Nanobody substitutions against a stress-response A/B barrel domain protein

Target, a stress-response A/B barrel domain-containing protein from Actinomycetes: MIRNVVLGRIDPDATEEVRFGLDTGLLGLAGMRPAGLVGPMRIGFDAGLREGGWSFAITNDWVDAAAYQAYDVDPEHGEFRALVGRACLEVARVQFETPDLPPDDHDPALPTDPEPLGL

Starting nanobody, with both chains numbered sequentially: QVQLVESGGGLVQPGGSLRLSCAASGSIAYMLEVGWYRQAPGEQRESVASMGFSGRLQYADSVKGRFTISRDNAKNTVALQMNSLKPEDTAVYYCHALRLVRRKKTDYWGQGTQVTVSS

Structure prediction before any mutation:
Amino acid sequence: MIRNVVLGRIDPDATEEVRFGLDTGLLGLAGMRPAGLVGPMRIGFDAGLREGGWSFAITNDWVDAAAYQAYDVDPEHGEFRALVGRACLEVARVQFETPDLPPDDHDPALPTDPEPLGL
Amino acid sequence: QVQLVESGGGLVQPGGSLRLSCAASGSIAYMLEVGWYRQAPGEQRESVASMGFSGRLQYADSVKGRFTISRDNAKNTVALQMNSLKPEDTAVYYCHALRLVRRKKTDYWGQGTQVTVSS
Repeated sequence: MIRNVVLGRIDPDATEEVRFGLDTGLLGLAGMRPAGLVGPMRIGFDAGLREGGWSFAITNDWVDAAAYQAYDVDPEHGEFRALVGRACLEVARVQFETPDLPPDDHDPALPTDPEPLGL
Repeated sequence: QVQLVESGGGLVQPGGSLRLSCAASGSIAYMLEVGWYRQAPGEQRESVASMGFSGRLQYADSVKGRFTISRDNAKNTVALQMNSLKPEDTAVYYCHALRLVRRKKTDYWGQGTQVTVSS
């Protein structure tokens, strides 16, 4: 498996329009279900547990490098990535190999006809 | 479907405080925006305060410095702390959430809670 990690540091001087683009871009990424994605797209905002941290993190897992590379060049991904990047002073990235995770015990529809992003 | 239920309204003297709470029947963590609107008799519903997915805040000019919006994603609640209340704050207050999925926006509204500020 390939784990992709992206960290962003939000520009405190970003305009209202740029910040709205950040929110729509992050939600757009979280809603994507590309081929070869393992589990959900995850987005988390800094919990304030330690000073000097990044503003948010994006994580996603891929069956292999080819699946990640197809995602990387996907035009829909590119659109959302541009919105996110415009709002950031700095972005950091790493893609690393990780052992395959055990199969999840979930059904295809999590326990209710759930919110799209909650599943 | 997300249902929103407001509480905490009531009668208060000028200069007093109230805390409104909005309980959601589902997750609000991935909403594009959550917030509060108000409507006085014979007037249009107006935005009071809102919080975006990444924590972006907006307040109506008439309430800045007096009202504070907050969100608790673990409890699926949105709150509005209202301080230094004035008679012109008298209105029905509505909880609002905006979901964005695949470029489709969906609004969710509560039934409203009355706030009355009178001497």

Every structure and outcome described here is computed; none has been checked by experiment.

1. Does Y30G/F53L/S54K/R56T sacrifice predicted binding strength? The starting nanobody is the reference. Its Tyr30, in CDR1, lies against the target's Leu27 and Ala30 and hydrogen-bonds to the backbone of Ile43. The other three positions are in CDR2. Phe53 covers the target's Asp23, Leu26, Leu27, Ile43 and Phe45, and its backbone hydrogen-bonds to Asp23. Ser54 hydrogen-bonds to Arg19 and Asp23, and Arg56 forms a salt bridge with Glu16. Prediction: Yes, strength is sacrificed, by a large margin, and the reference stands. The model gives no reliable placement for the four new residues, so no new contacts can be described. The set removes two aromatic rings and the Arg56 charge, which may explain the loss, but the four effects cannot be separated.

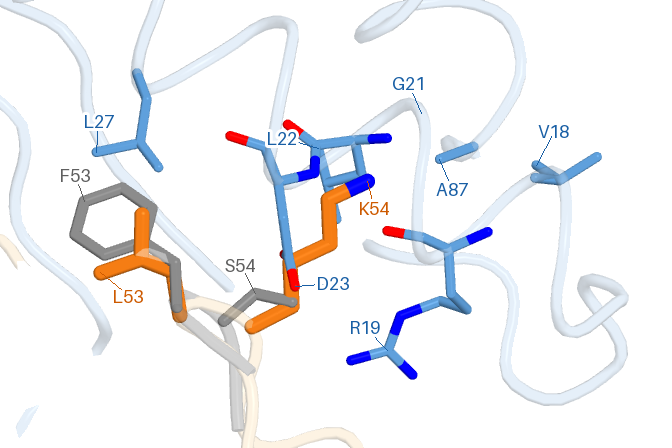
Close-up of F53L and S54K laid onto the earlier design's pose, with old side chains gray, new ones orange and target residues, including Arg19, Asp23 and Leu27, blue. Here and below, any dashes link polar atoms that lie close in one sampled model; a bond that most other predictions lack is treated as absent in the text.

2. Choose one label for Y30S: beneficial, detrimental, or neutral. Here Tyr30 changes alone, putting its contacts with the target's Leu27 and Ala30, and its hydrogen bond to the Ile43 backbone, at stake. Prediction: Neutral. The variant scores about the same, and the reference is kept. Ser30 only grazes Leu27, while the binder's Arg103, in CDR3, gains a salt bridge with the target's Glu76. That extra charge pairing may offset the lost tyrosine contacts.

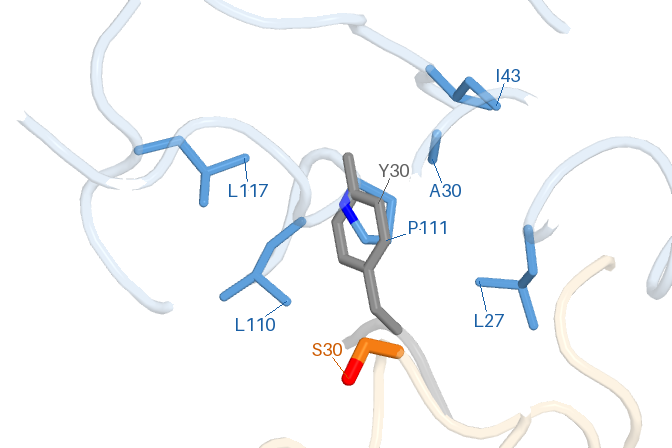
Close-up of Y30S near the target's Leu27, Ala30 and Ile43.

3. Could you kindly advise me whether R56Y/K105F weakens or strengthens the predicted grip of this binder on the target? Arg56 in CDR2 pairs its charge with the target's Glu16 and lies along Arg19. Lys105, in CDR3, makes only slight contact with Phe20. Prediction: Strengthens it, plainly, and this variant becomes the reference. Tyr56 now rests against Glu16 and Arg19, and Phe105 settles on Phe20. The binder also shifts in its modelled pose, and Tyr30 leaves Ala30. Phenylalanine is a natural partner for the target's aromatic Phe20, a likely part of the gain, though the two substitutions are not tested apart.

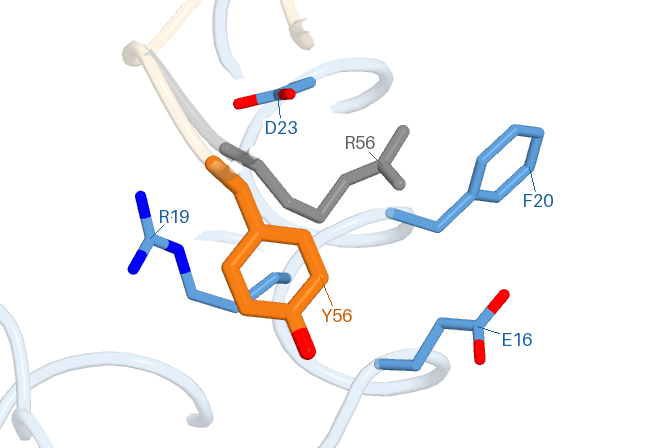
Close-up of R56Y near the target's Glu16, Arg19, Phe20 and Asp23.

4. Does L100H sacrifice predicted binding strength? Leu100, in CDR3, rests on the target's Thr24, in a helix. Prediction: Yes, strength is sacrificed, to a plain degree, and the reference is unchanged. His100 still meets Thr24, and Ser54 gains contact with Leu22, but Arg103 loses its salt bridge with the target's Glu79. The more polar histidine and that lost charge pairing are both plausible causes.

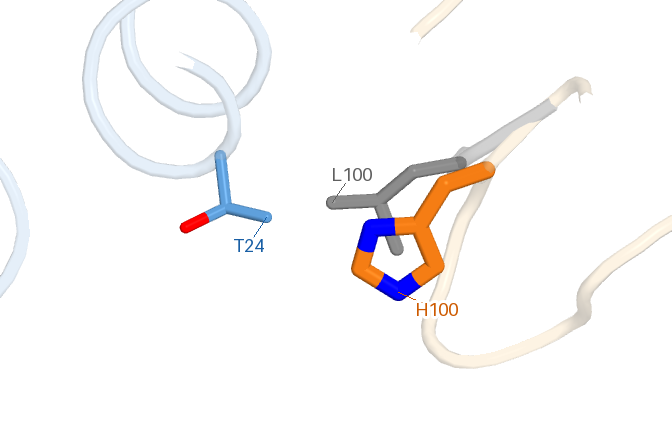
Close-up of L100H near the target's Thr24.

5. Choose one label for L100F: beneficial, detrimental, or neutral. The starting point is the same Leu100, with its contact to the target's Thr24. Prediction: Beneficial, a plain improvement, so Phe100 is carried forward in the new reference. The ring keeps Thr24 and adds the target's Phe80. Arg103 also comes to lie against Phe80, while Leu32 gives up Thr24 as the pose shifts. The larger hydrophobic side chain probably helps by reaching a second, aromatic partner.

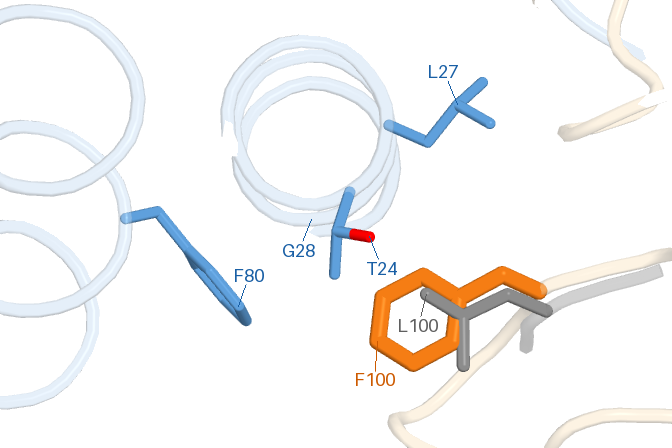
Close-up of L100F near the target's Thr24, Leu27, Gly28 and Phe80.

6. Could you kindly advise me whether F53L/Q58H/F100Q/R103F weakens or strengthens the predicted grip of this binder on the target? In the reference, Phe53 covers the target's Asp23, Leu26, Leu27, Ile43 and Phe45, and Gln58 rests on Glu16. Phe100 meets Thr24 and Phe80, and Arg103 makes salt bridges with Glu76 and Glu79. Prediction: Weakens it, by a large margin, and the reference holds. Leu53 keeps its backbone hydrogen bond to Asp23 but loses Leu26 and Ile43. His58 stays on Glu16. Gln100 bonds to the Thr24 backbone but leaves Phe80, and Phe103 touches Glu76 and Phe80 without any charge to offer. Arg102 partly compensates with a salt bridge to Glu76. Lost hydrophobic cover and lost charge pairing both fit the result, but the share of each substitution is unknown.

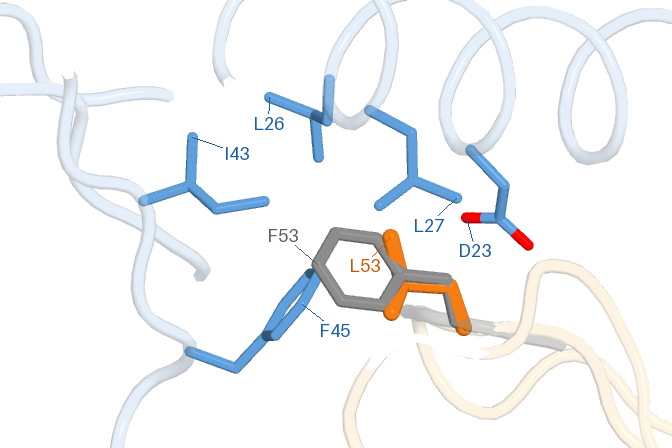
Close-up of F53L near the target's Asp23, Leu26, Leu27, Ile43 and Phe45.

7. Does E33R sacrifice predicted binding strength? Glu33, in CDR1, has no steady contact with the target, and the substitution reverses its charge. Prediction: No, strength is preserved; the result is about level and the reference does not change. Arg33 comes only marginally near the target's Asp23, and Gln58 gains a hydrogen bond to Glu16. A side chain with so little contact probably has little influence, whatever its charge.

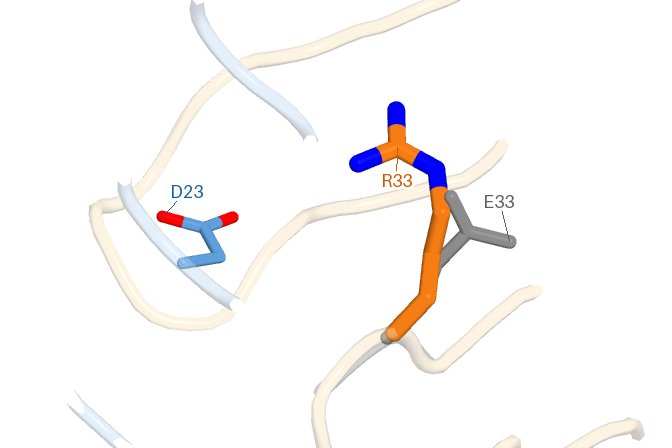
Close-up of E33R near the target's Asp23.

8. Choose one label for Y30S/E33R/Q58V/V101A: beneficial, detrimental, or neutral. Tyr30 touches the target's Leu27 and Gln58 rests on Glu16, while Glu33 and Val101 have no steady target contact. Prediction: Beneficial, a plain improvement, and all four substitutions enter the new reference. Ser30 just reaches Leu27, Val58 remains on Glu16, and Arg33 and Ala101 stay free of the target. Elsewhere, Leu32 regains Thr24 and Leu98 meets Phe20, while Phe53 loses Ile43 and Arg103 loses Phe80. Y30S and E33R were each about neutral alone in earlier backgrounds, so the gain may come from Q58V, V101A or the combination. The contacts do not settle which.

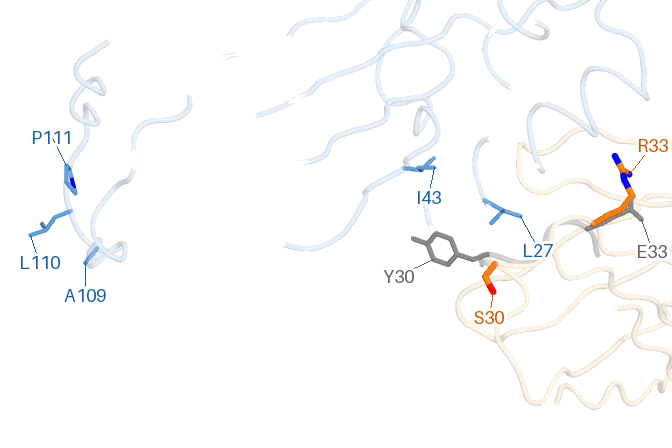
Close-up of Y30S and E33R near the target's Leu27, Ile43 and Leu110.

9. Could you kindly advise me whether G52F weakens or strengthens the predicted grip of this binder on the target? Gly52, in CDR2, makes only a slight contact with the target's Asp23. Prediction: Weakens it, plainly, and the reference remains. Phe52 gains a broad set of contacts with Glu16, Arg19, Phe20 and Asp23, yet Phe53 loses Leu26 and Ser54 loses its hydrogen bond to Arg19. The likely reason is bulk: the new ring appears to disturb neighbors that were already well placed.

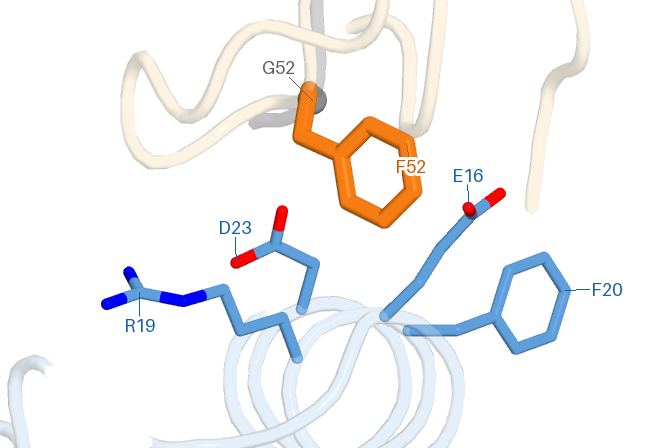
Close-up of G52F near the target's Glu16, Arg19, Phe20 and Asp23.

10. Does L32P sacrifice predicted binding strength? Leu32, in CDR1, touches the target's Phe20, Asp23, Thr24 and Leu27. Prediction: Yes, strength is sacrificed, to a plain degree, and Leu32 stays in the reference. Pro32 keeps only Leu27. Phe53, Phe100 and Phe105 pick up Ile43, Gly28 and Thr24 respectively, but these do not make up the difference. Proline's smaller, rigid side chain probably covers this helix less well.

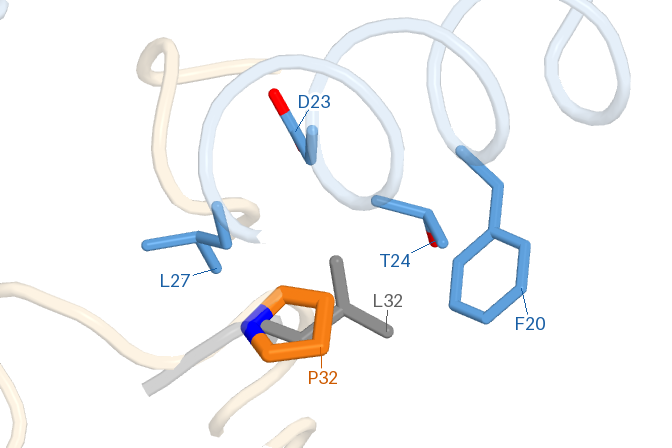
Close-up of L32P near the target's Phe20, Asp23, Thr24 and Leu27.

11. Choose one label for G52R: beneficial, detrimental, or neutral. Gly52 again sits lightly beside the target's Asp23, and arginine brings a positive charge to that acid. Prediction: Detrimental, by a large margin, so Gly52 is retained. Arg52 does form a salt bridge with Asp23, and Phe100 gains Leu27. However, Phe53 loses its backbone hydrogen bond to Asp23 and Ser54 loses its bond to Arg19. The long side chain seems to win one charge pairing at the expense of its neighbors' bonds.

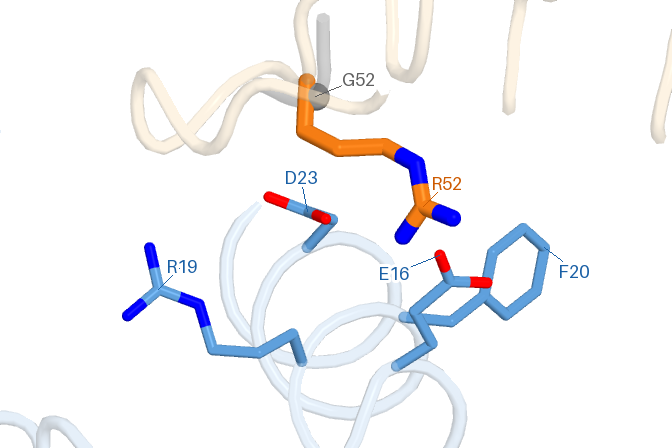
Close-up of G52R near the target's Glu16, Arg19, Phe20 and Asp23.

12. Could you kindly advise me whether G52A/S54D weakens or strengthens the predicted grip of this binder on the target? Gly52 lightly touches the target's Asp23. Ser54 hydrogen-bonds to Arg19 and Asp23, adds a backbone hydrogen bond to Asp23, and rests on Phe45. Prediction: Weakens it, by a large margin, and the reference stands. Ala52 changes little in its own contacts. Asp54 gains a salt bridge with Arg19 but also places a negative charge close to Asp23. Phe53 loses its backbone bond to Asp23, and Val58 leaves Glu16. Repulsion between the two acids is a reasonable suspect, although this pair alone cannot assign blame.

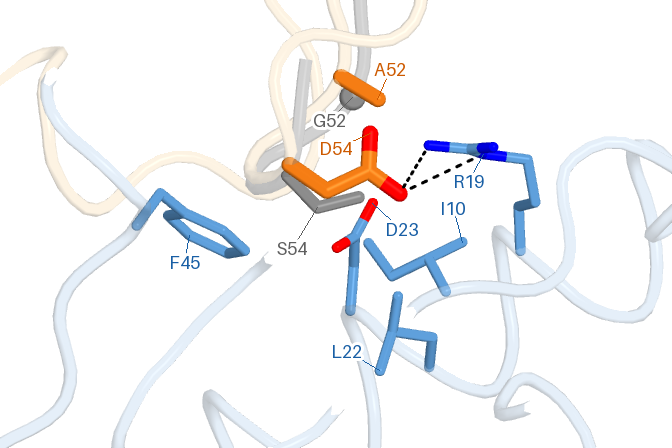
Close-up of G52A and S54D near the target's Arg19, Leu22, Asp23 and Phe45.

13. Does S54D sacrifice predicted binding strength when Gly52 is left alone? Ser54 has the same bonds to the target's Arg19 and Asp23 as before. Prediction: Yes, strength is sacrificed, again by a large margin, and Ser54 is kept. The model offers no dependable position for Asp54, so its contacts remain unknown. The result shows that S54D is harmful in the model without G52A, consistent with an acid being unwelcome near the target's Asp23.

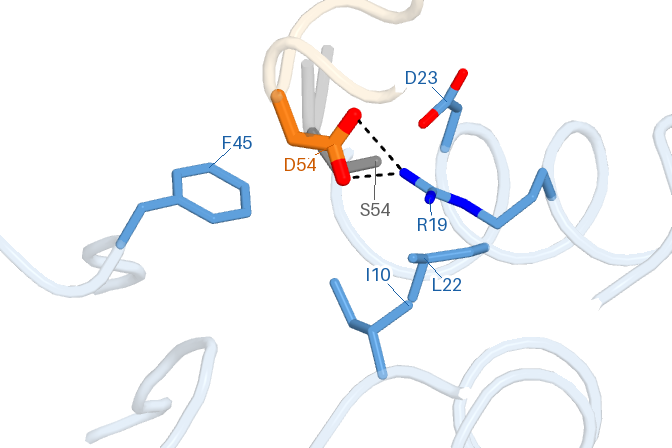
Close-up of S54D near the target's Arg19, Leu22, Asp23 and Phe45.

14. Choose one label for S30D/F53Y/S54P/Y56G: beneficial, detrimental, or neutral. Ser30 grazes the target's Leu27. Phe53 covers Asp23, Leu26, Leu27 and Phe45, Ser54 bonds to Arg19 and Asp23, and Tyr56 lies on Glu16 and Arg19. Prediction: Detrimental, by a large margin, with nothing carried forward. None of the four new residues has a trustworthy modelled placement. Proline lacks serine's hydroxyl and glycine has no ring to replace Tyr56, so lost contacts are a likely cause, but the individual effects stay entangled.

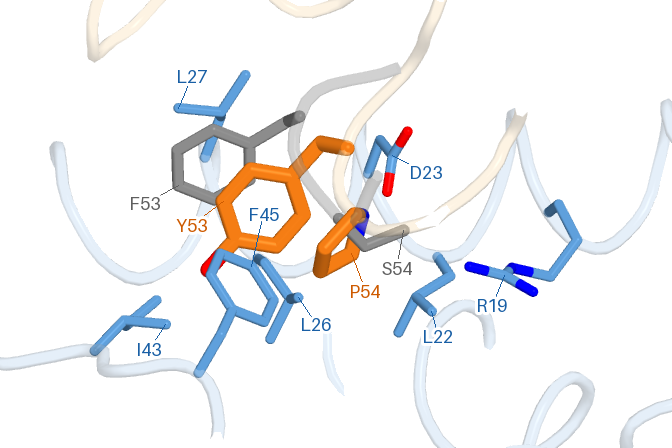
Close-up of F53Y and S54P laid onto the earlier design's pose, near the target's Arg19, Asp23, Leu27 and Phe45.

15. Could you kindly advise me whether S30D, on its own, weakens or strengthens the predicted grip of this binder on the target? Ser30 has only a slight contact with the target's Leu27. Prediction: Neither, the grip is essentially unchanged, and the reference keeps Ser30. Asp30 makes the same slight contact. The position appears too marginal for the added charge to matter much.

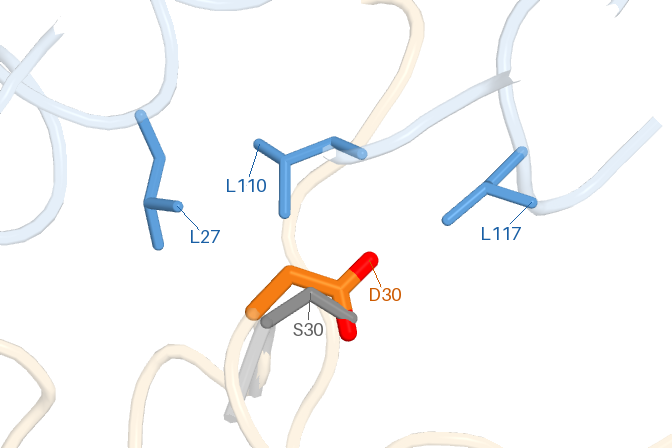
Close-up of S30D, with the old binder laid onto the new pose, near the target's Leu27, Leu110 and Leu117.

16. Does F100M sacrifice predicted binding strength? Phe100 lies against the target's Thr24 and Phe80. Prediction: Yes, strength is sacrificed, to a plain degree, and Phe100 stays. Met100 touches the same two residues, but Leu32 loses Thr24 and Phe105 loses Phe20. Methionine is hydrophobic but lacks an aromatic ring, which may make it a poorer partner for Phe80.

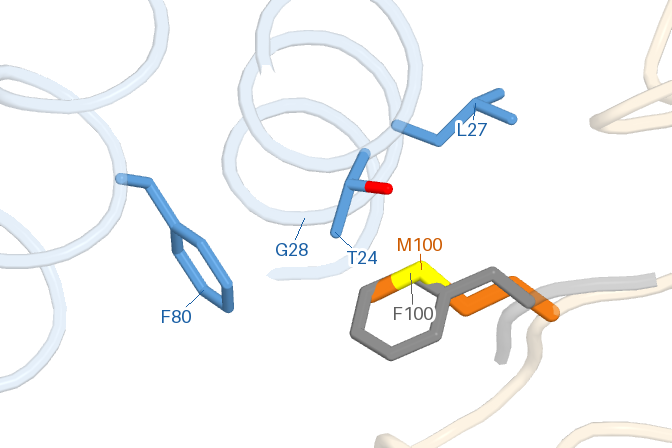
Close-up of F100M near the target's Thr24, Leu27, Gly28 and Phe80.

17. Choose one label for L57I: beneficial, detrimental, or neutral. Leu57, in CDR2, has no steady contact with the target. Prediction: Neutral, about level, and the reference is unchanged. Ile57 also stays clear of the target, though Arg33 gains contact with Phe20. Swapping one hydrophobic residue for another of the same size, away from the interface, would be expected to do little.

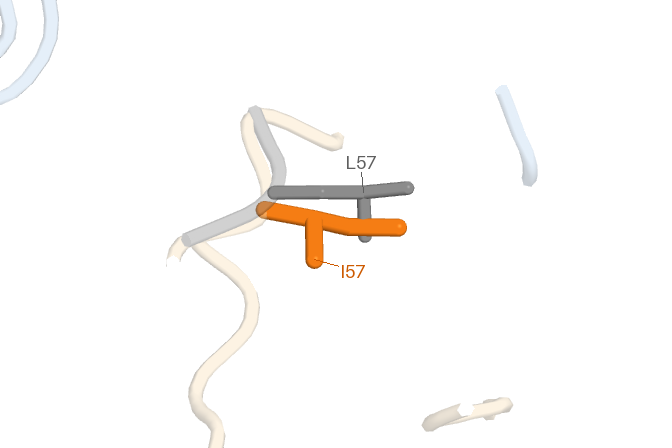
Close-up of L57I, where no target residue is close enough to be drawn.

The best design overall is the variant from paragraph 8, which carries Y30S, E33R, R56Y, Q58V, L100F, V101A and K105F. It is predicted to be far better than the starting nanobody: QVQLVESGGGLVQPGGSLRLSCAASGSIASMLRVGWYRQAPGEQRESVASMGFSGYLVYADSVKGRFTISRDNAKNTVALQMNSLKPEDTAVYYCHALRFARRKFTDYWGQGTQVTVSS

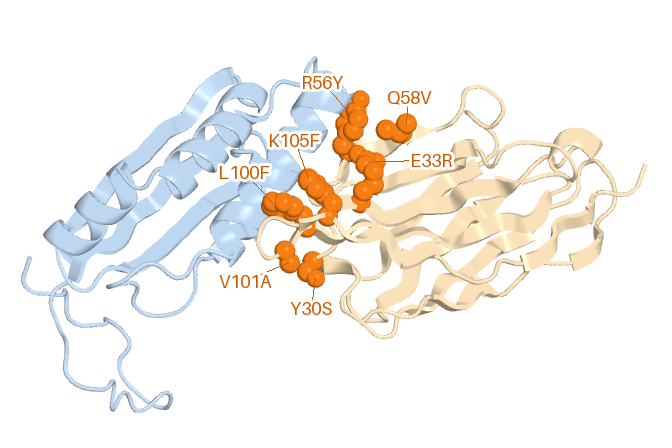
The whole final complex, with the target pale blue, the binder pale orange and the side chains that differ from the start shown as orange spheres.

What does this target want from a binder? The predictions favor hydrophobic side chains over the helical surface around the target's Phe20, Thr24, Leu27 and Phe80. Leucine at position 32 is preferred to proline, and phenylalanine at 100 is preferred to leucine, histidine or methionine. Phe105 and Tyr56 arrived together, so their shared benefit cannot be divided. Phe53 looks central by its contacts, but its replacements were tested only in groups.

Polar and charged contacts matter too. Position 54 favors a small, uncharged serine that can bond to the target's Arg19 and Asp23; aspartate there is strongly disfavored. Arg103 suits the acidic pair Glu76 and Glu79, although its replacement was tested only alongside others. Position 52 favors glycine over phenylalanine or arginine, a reminder that new contacts, even a salt bridge, can cost more than they bring. Positions 30, 33 and 57 tolerate the single changes tried, so they offer freedom more than grip.